Mutating an antibody Fv against the mRNA interferase YafQ

Target, YafQ from Bacteroidota (residues unprefixed): MYQLEQTGKFKKDIKLAKKRGLDMRLLDEVVTHLVEKGSLPQKNKPHKLTGNYKGFWECHIQSDWLLVWEQDEAIRLITLTRTGTHSDLF

Starting Fv (heavy chain H:, light chain L:, each numbered sequentially): VH: EVKLVESGGGLVAPGGSLKLSCAASGFTFSKYLMSWVRQTPEKRLEWVAYIDDDGDETYYPDTVKGRFTISRDNAKNTLYLQMSSLKSEDTAIYYCIRETLIYSYWGQGTTLTVSS VL: DVLMTQTPLSLPVSLGDQASISCRSSQTIDDNFFNYDLEWYLQKPGQSPKLLIYRVSRRASGVPDRFSGSGSGTDFTLKISRVEAEDLGVYYCFQAGEDYYTFGGGTKLEIK

Predicted starting complex, target first:
Amino acid sequence: MYQLEQTGKFKKDIKLAKKRGLDMRLLDEVVTHLVEKGSLPQKNKPHKLTGNYKGFWECHIQSDWLLVWEQDEAIRLITLTRTGTHSDLF
Amino acid sequence: EVKLVESGGGLVAPGGSLKLSCAASGFTFSKYLMSWVRQTPEKRLEWVAYIDDDGDETYYPDTVKGRFTISRDNAKNTLYLQMSSLKSEDTAIYYCIRETLIYSYWGQGTTLTVSS
Amino acid sequence: DVLMTQTPLSLPVSLGDQASISCRSSQTIDDNFFNYDLEWYLQKPGQSPKLLIYRVSRRASGVPDRFSGSGSGTDFTLKISRVEAEDLGVYYCFQAGEDYYTFGGGTKLEIK
């Protein structure tokens, strides 16, 4: 089981996601699975990012809704970094 | 090891000012959201300030808004709470909080007494 | 603002008793990290508060299974199945809203 934190930018992203009417239960399910297992099922398409986001993970909550996080295995910490559409994040 | 050490508490007359500090160590301070929470003599816990990781956003409850200012210096790993126009109801132990979604970390506290 | 009303304010018990603490919110709380997370804290004498329960019913690491949280909507309960001396102190419920955090008034668990 992992420790869980968020960035200030992620907190702002959550406020925007709520205003857009996105279903926060879907995000909660993914994050809960990540905290408990340290990984995600294939349906969420988890993968490592490159370039400016080297060292970060990305997955899909649903079509055009992404989650970006860091994962430190030494201290078992997940840092929720960004969430939103591709155009929001990239 | 994570440590949060508050300082700067003391005795202040009503209407006075005081600045609290919280020295952080054992983690990357600039990555974390921070808060101050106070505990009154009646043992009630009250959130009094929030600041995001880069200092861009701050929030306060109405009870302290306009009188308290939270700030941080990420180069010095220090969180601050500037308090002014102090009232007797501000008497409390003030805790520095490293906010996380699970396992928020609480400091040891520093005591403010507002009394004539 | 979300108000958290906690009862009783004082709960005298004998060791080995079951204890039950109630927390009522003025608004509905979801079982969700991102919508009004409900937590329980214990503050032992001379210490800062420590997390017992998060997400209504999930025990924090190292918390014994004699502690259980339950509830939904506006009504939440913390139960201790067999009180031990190390359980004495003040219990707080807590909610995290979007821009506002609220604690219950506290329940002092003490020996009769």

All structures and changes in binding were computed, not measured.

Round 1. Here H:Y32R + L:F33M kept predicted binding about steady. In CDR-H1, H:R32 added a salt bridge to E5. In CDR-L1, L:M33 still packed against L4 and V31 but lost a backbone hydrogen bond to D28. Polar contacts with K11 and K12 also went, so gains and losses may have cancelled. The starting design remained the parent sequence.

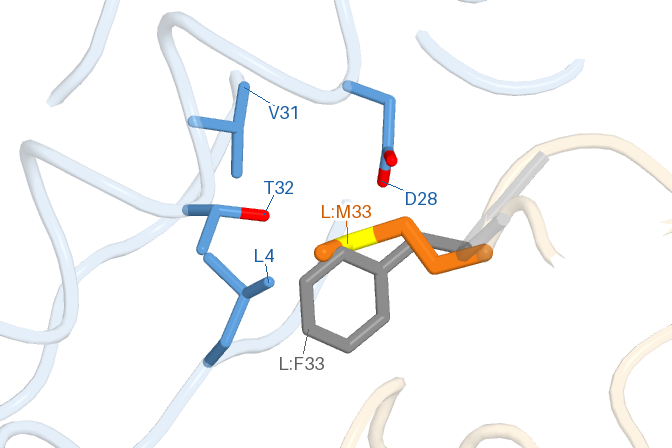
L:F33M beside L4, D28, V31 and T32, with the old side chain gray, the new one orange and the target's residues blue. Each close-up shows one of several predicted models, with close polar atoms joined by dashes; the discussion ignores those that don't recur across predictions.

Round 2. With H:L101Y, predicted binding went down. The CDR-H3 tyrosine still lay against L4 and Q6 and hydrogen-bonded to Q6, but the main-chain hydrogen bond to L4 was lost. The bulkier ring probably disturbed pairing with this target strand. The mutation was dropped.

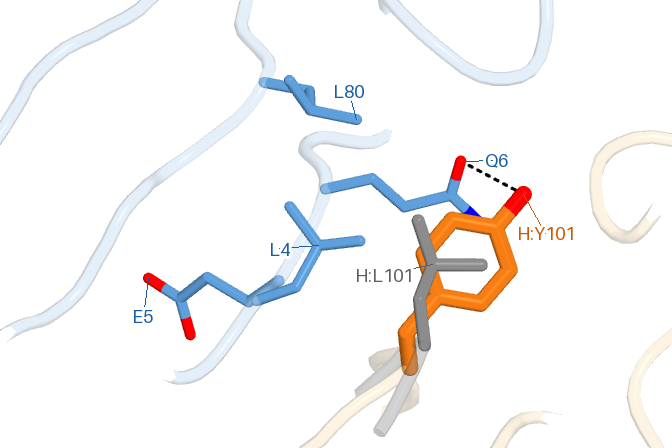
H:L101Y near L4, E5, Q6 and L80.

Round 3. After H:L33Q, the binder showed a predicted gain in affinity over the parent sequence. The CDR-H1 leucine had only packed against Q6, whereas glutamine hydrogen-bonded to the backbone of Q6 and G8. Neighboring H:K31 and H:Y32 also gained contacts there, though CDR-H2 lost some. The amide apparently suited the exposed main chain between strand and helix. This became the parent sequence.

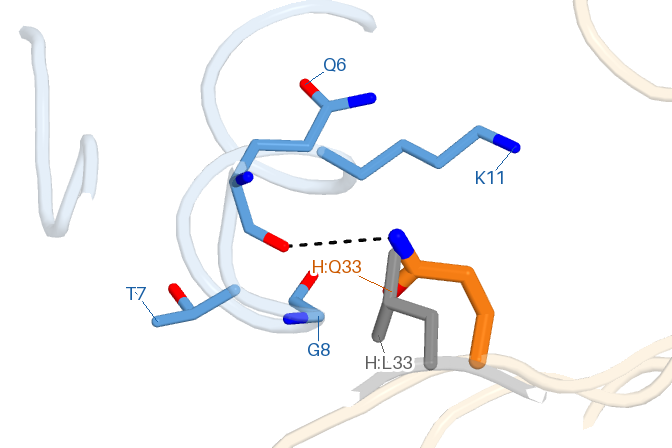
H:L33Q with Q6, T7, G8 and K11.

Round 4. In this binder, H:Y32D + H:R98G sharply reduced predicted binding, and no reliable pose emerged. In the parent sequence, H:Y32 hydrogen-bonded to E5 and H:R98, in CDR-H3, formed a salt bridge with it. Removing both partners while adding an acid plausibly disfavored E5. The pair was discarded.

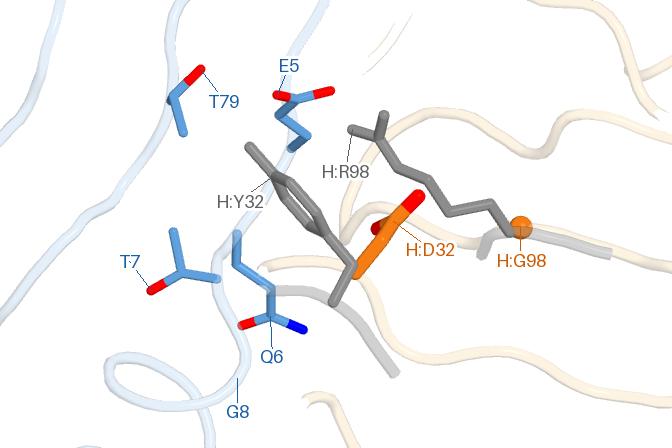
H:Y32D + H:R98G laid onto the earlier pose, near E5, Q6, T7 and G8.

Round 5. The H:T100L + L:F34W + L:R55S variant showed much weaker predicted binding and could not be placed with confidence. Previously, H:T100 had rested on E5, L:F34 had sat among F10, I14, L27, V31 and L80, and L:R55 in CDR-L2 had bonded to D28 and T32. Crowding by tryptophan or loss of the arginine could have contributed. None was kept.

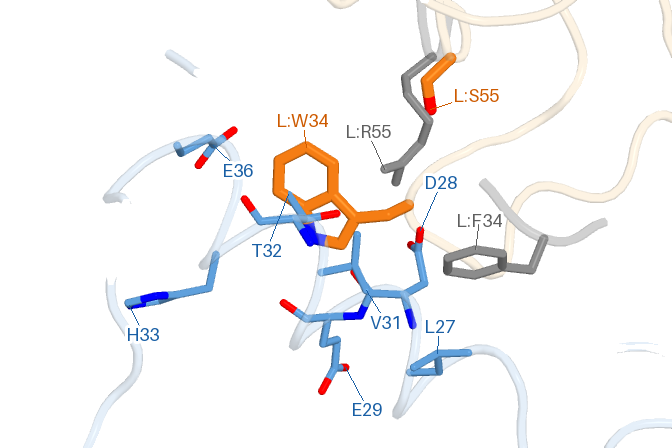
L:F34W + L:R55S laid onto the earlier pose, near L27, D28, V31 and T32.

Round 6. The predicted change in binding for H:R98L + L:Y101F was a large decrease. Leucine could not replace the salt bridge to E5, and phenylalanine in CDR-L3 lacked the hydroxyl that had bonded to K11. The main-chain bond from H:L101 to L4 also disappeared. Both mutations were dropped.

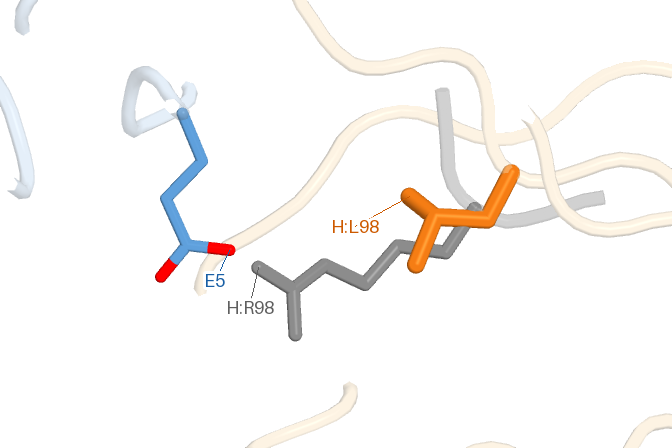
H:R98L and E5.

Round 7. Here H:R98A greatly lowered predicted binding. The E5 salt bridge vanished, along with the H:Y32 hydrogen bond to E5 and the H:K31 bond to G8. This single mutation isolated the arginine's importance, consistent with rounds 4 and 6, and suggested that it also steadied CDR-H1. H:R98 stayed.

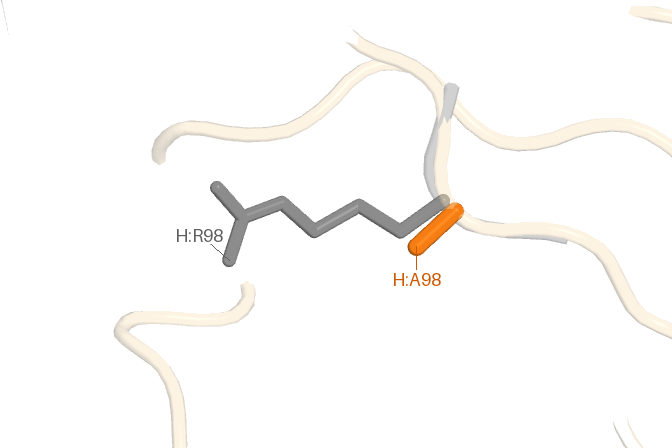
H:R98A, with the old binder laid onto the new pose and no target residue close enough to draw.

Round 8. With L:F33L, predicted binding went down steeply. Leucine kept the backbone bond to D28 but no longer touched L4 or V31. Methionine had preserved both contacts in round 1, so hydrophobic reach seemed more important than aromaticity. The parent sequence stood.

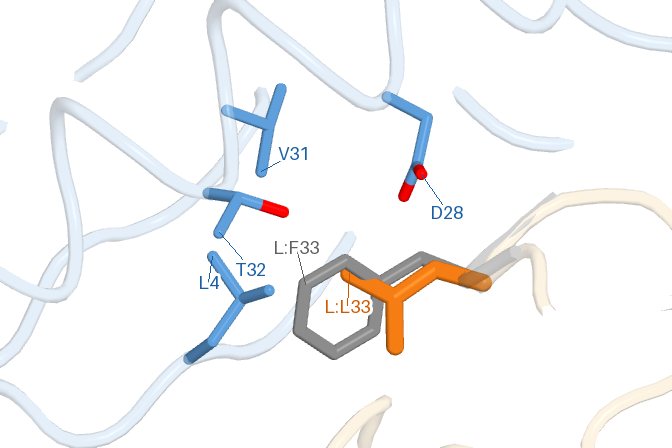
L:F33L near L4, D28, V31 and T32.

Round 9. After H:T100D + L:F33Y, the binder showed a large predicted loss in affinity. L:Y33 retained the phenylalanine's contacts and added T32. H:D100, however, put a negative charge beside E5, and CDR-H1 lost contacts along Q6 to G8. Repulsion was the likelier cause, though it was not tested alone. Neither was kept.

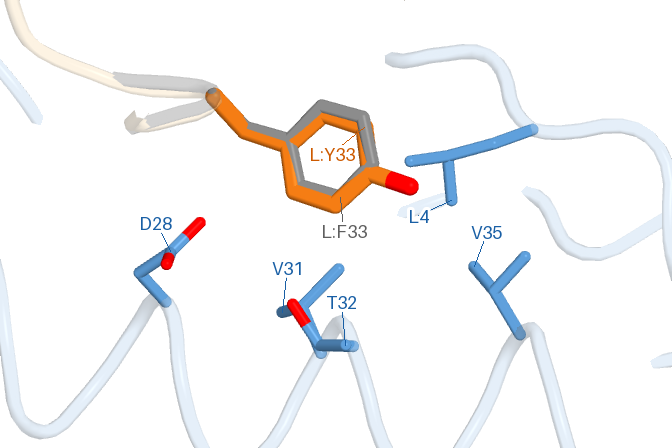
L:F33Y with L4, D28, V31, T32 and V35.

Round 10. In this binder, H:Y103F + L:F34Y + L:R55L reduced predicted binding, and the pose shifted. L:Y34 left the hydrophobic patch for M24 and D28, perhaps because its hydroxyl was hard to bury. L:L55 lost the arginine's bonds to D28 and T32, while H:F103 exchanged M1 for E5 and L77. The set was discarded.

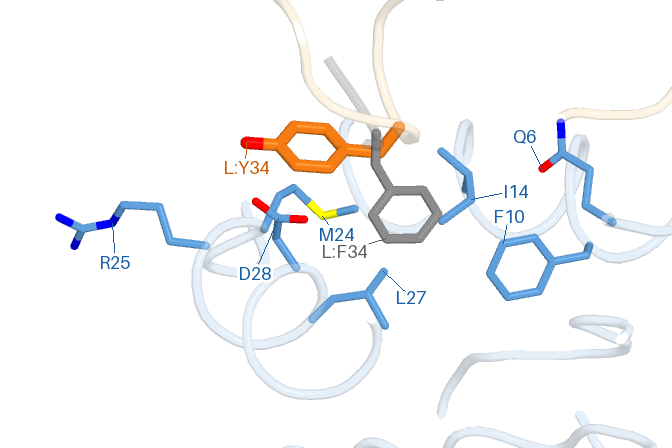
L:F34Y near F10, I14, M24, L27 and D28.

Round 11. The L:N32Q + L:Y54I variant showed strongly reduced predicted binding. The longer CDR-L1 amide touched M24 instead of D28, and framework position L:54 lost M1. Heavy-chain contacts with Q6, T7 and K12 also went. The modest local changes did not readily explain so large a drop. Neither mutation was retained.

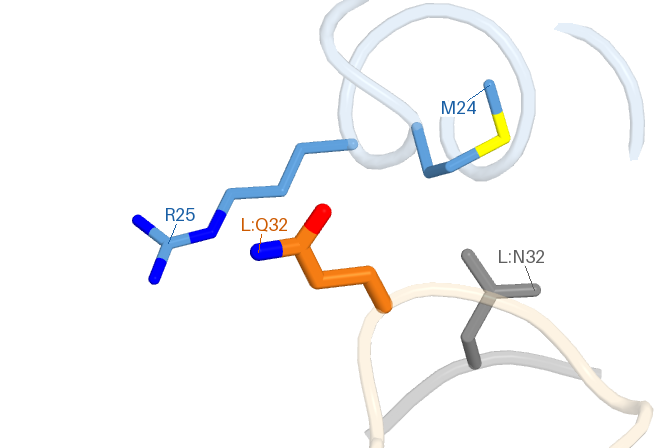
L:N32Q near M24 and R25, with the old binder laid onto the new pose.

Round 12. For H:Q33F + H:E99K + H:I102T, the predicted change in binding was an increase. H:F33 traded the glutamine's bonds for packing across Q6, T7, G8 and K11 and a backbone bond to E5. H:T102 kept contact with L4 and added a hydrogen bond to Q3. H:K99 only grazed E5, but the charge reversal may have suited that acid. Their shares could not be separated, and all three entered the parent sequence.

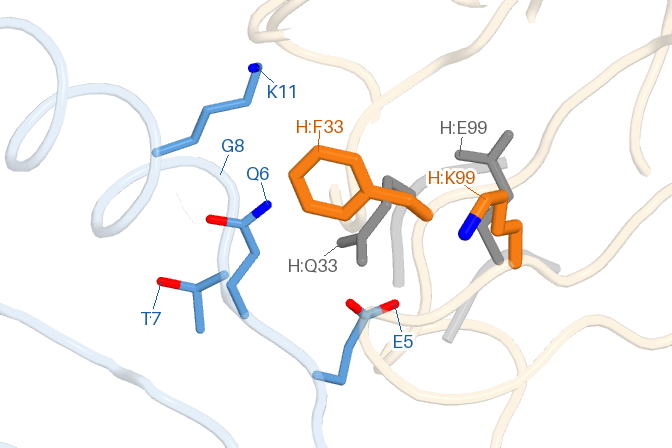
H:Q33F + H:E99K near E5, Q6, T7, G8 and K11, with the old binder laid onto the new pose.

Round 13. Here H:F33L + H:T102I lowered predicted binding markedly. Leucine kept the backbone bond to E5 but lost the ring's packing, and isoleucine touched L4 and V35 without the threonine's hydrogen bonds. H:K99 was still present, suggesting that it could not sustain the previous gain alone. The parent sequence was unchanged.

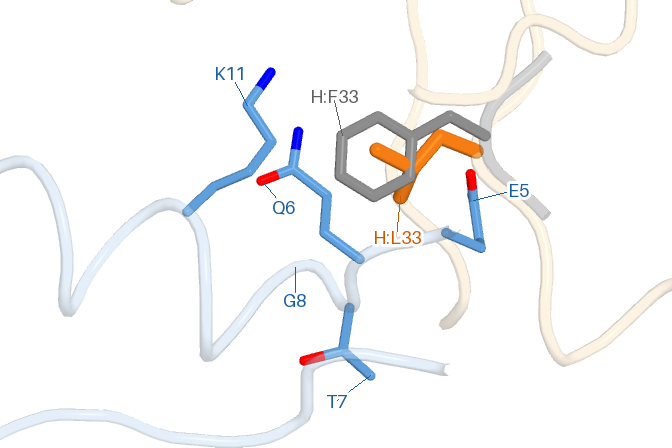
H:F33L beside E5, Q6, T7, G8 and K11.

Round 14. With H:T102Y + L:F34N + L:D99P, predicted binding fell a long way and the pose moved. H:Y102 packed against M1, L4 and V35 but lost the bonds to Q3 and L4. Small, polar L:N34 abandoned the hydrophobic patch, and L:P99 in CDR-L3 removed salt bridges to K11 and K15. Any of these could have mattered, and all were dropped.

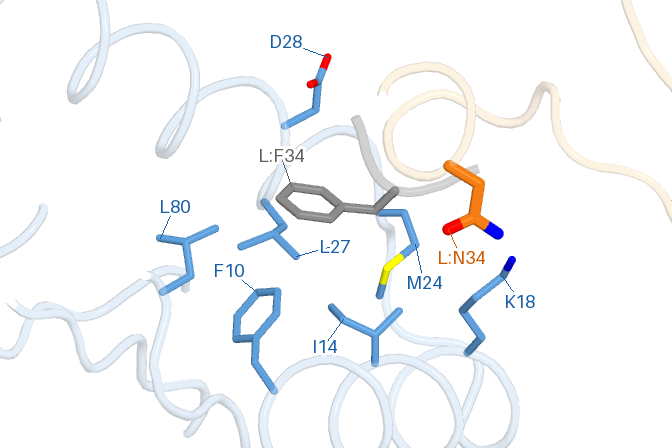
L:F34N near F10, I14, K18, L27 and L80.

Round 15. After L:V56I, predicted affinity was about level with the parent sequence. Neither side chain at this CDR-L2 position made steady contact with the target, so the added carbon presumably had little effect. Valine stayed.

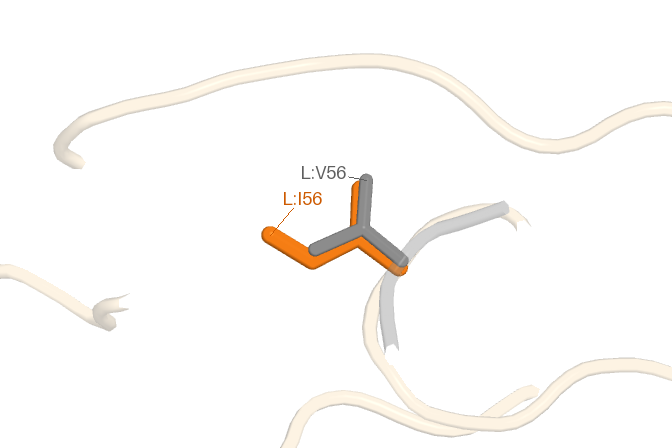
L:V56I, with no target residue near enough to draw.

Round 16. In this binder, L:A60L did not appreciably alter predicted binding. This CDR-L2 position also lacked lasting target contact before and after, and the extra bulk apparently found nothing to pack against. It was not carried forward.

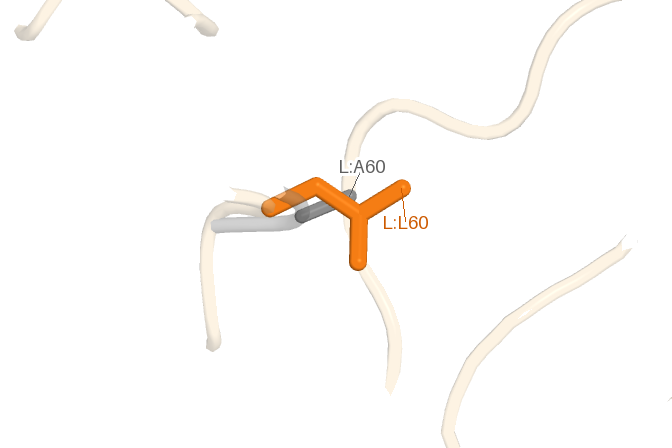
L:A60L, with no target residue within drawing range.

Round 17. The H:Y103T + L:Y100T variant showed improved predicted binding. In CDR-H3, the tyrosine had only brushed Q3, whereas the smaller threonine packed against it. Position L:100 made no steady contact either way, and H:Y50 lost its contacts with K11. A closer fit at Q3 may have helped, but the contacts explained the gain only partly. Both mutations were kept.

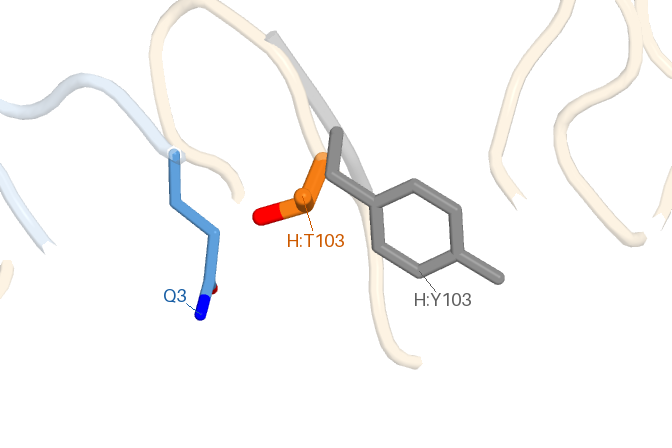
H:Y103T and Q3.

The best design overall came from round 17. It carried H:L33F + H:E99K + H:I102T + H:Y103T + L:Y100T, had a confidently modelled interface, and was predicted to bind far better than the start.

Final sequence: VH: EVKLVESGGGLVAPGGSLKLSCAASGFTFSKYFMSWVRQTPEKRLEWVAYIDDDGDETYYPDTVKGRFTISRDNAKNTLYLQMSSLKSEDTAIYYCIRKTLTTSYWGQGTTLTVSS VL: DVLMTQTPLSLPVSLGDQASISCRSSQTIDDNFFNYDLEWYLQKPGQSPKLLIYRVSRRASGVPDRFSGSGSGTDFTLKISRVEAEDLGVYYCFQAGEDTYTFGGGTKLEIK

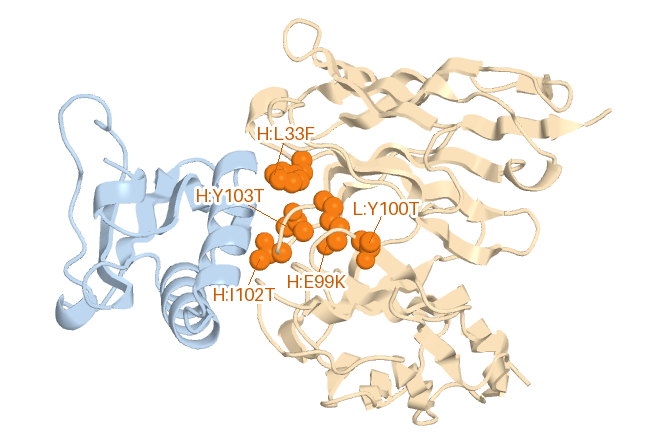
The final complex, with the target pale blue, the binder pale orange and side chains that differ from the start as orange spheres.

On the target's Q3 to Q6 strand, the predictions favored main-chain pairing with L4 through H:L101, flanked by small threonines at H:100, H:102 and H:103. At H:33, glutamine improved on leucine, and the best designs laid a phenylalanine across Q6, T7, G8 and K11. Near E5 they favored keeping H:R98, although its salt bridge was not among the final model's contacts.

On the helices, the predictions favored phenylalanine at L:34 against F10, I14, L27, V31 and nearby L80, and a hydrophobic side chain at L:33 long enough to reach L4 and V31. Complementary charges surrounded these contacts, with L:R55 at D28, L:R58 at E36, and the acidic H:E57, L:E98 and L:D99 at the helical lysines. The predictions disfavored tyrosine at H:101, leucine at L:33 and removal of H:R98. Adding acids near E5 or replacing L:F34 or L:R55 also appeared unfavorable, though these were tested only in combinations.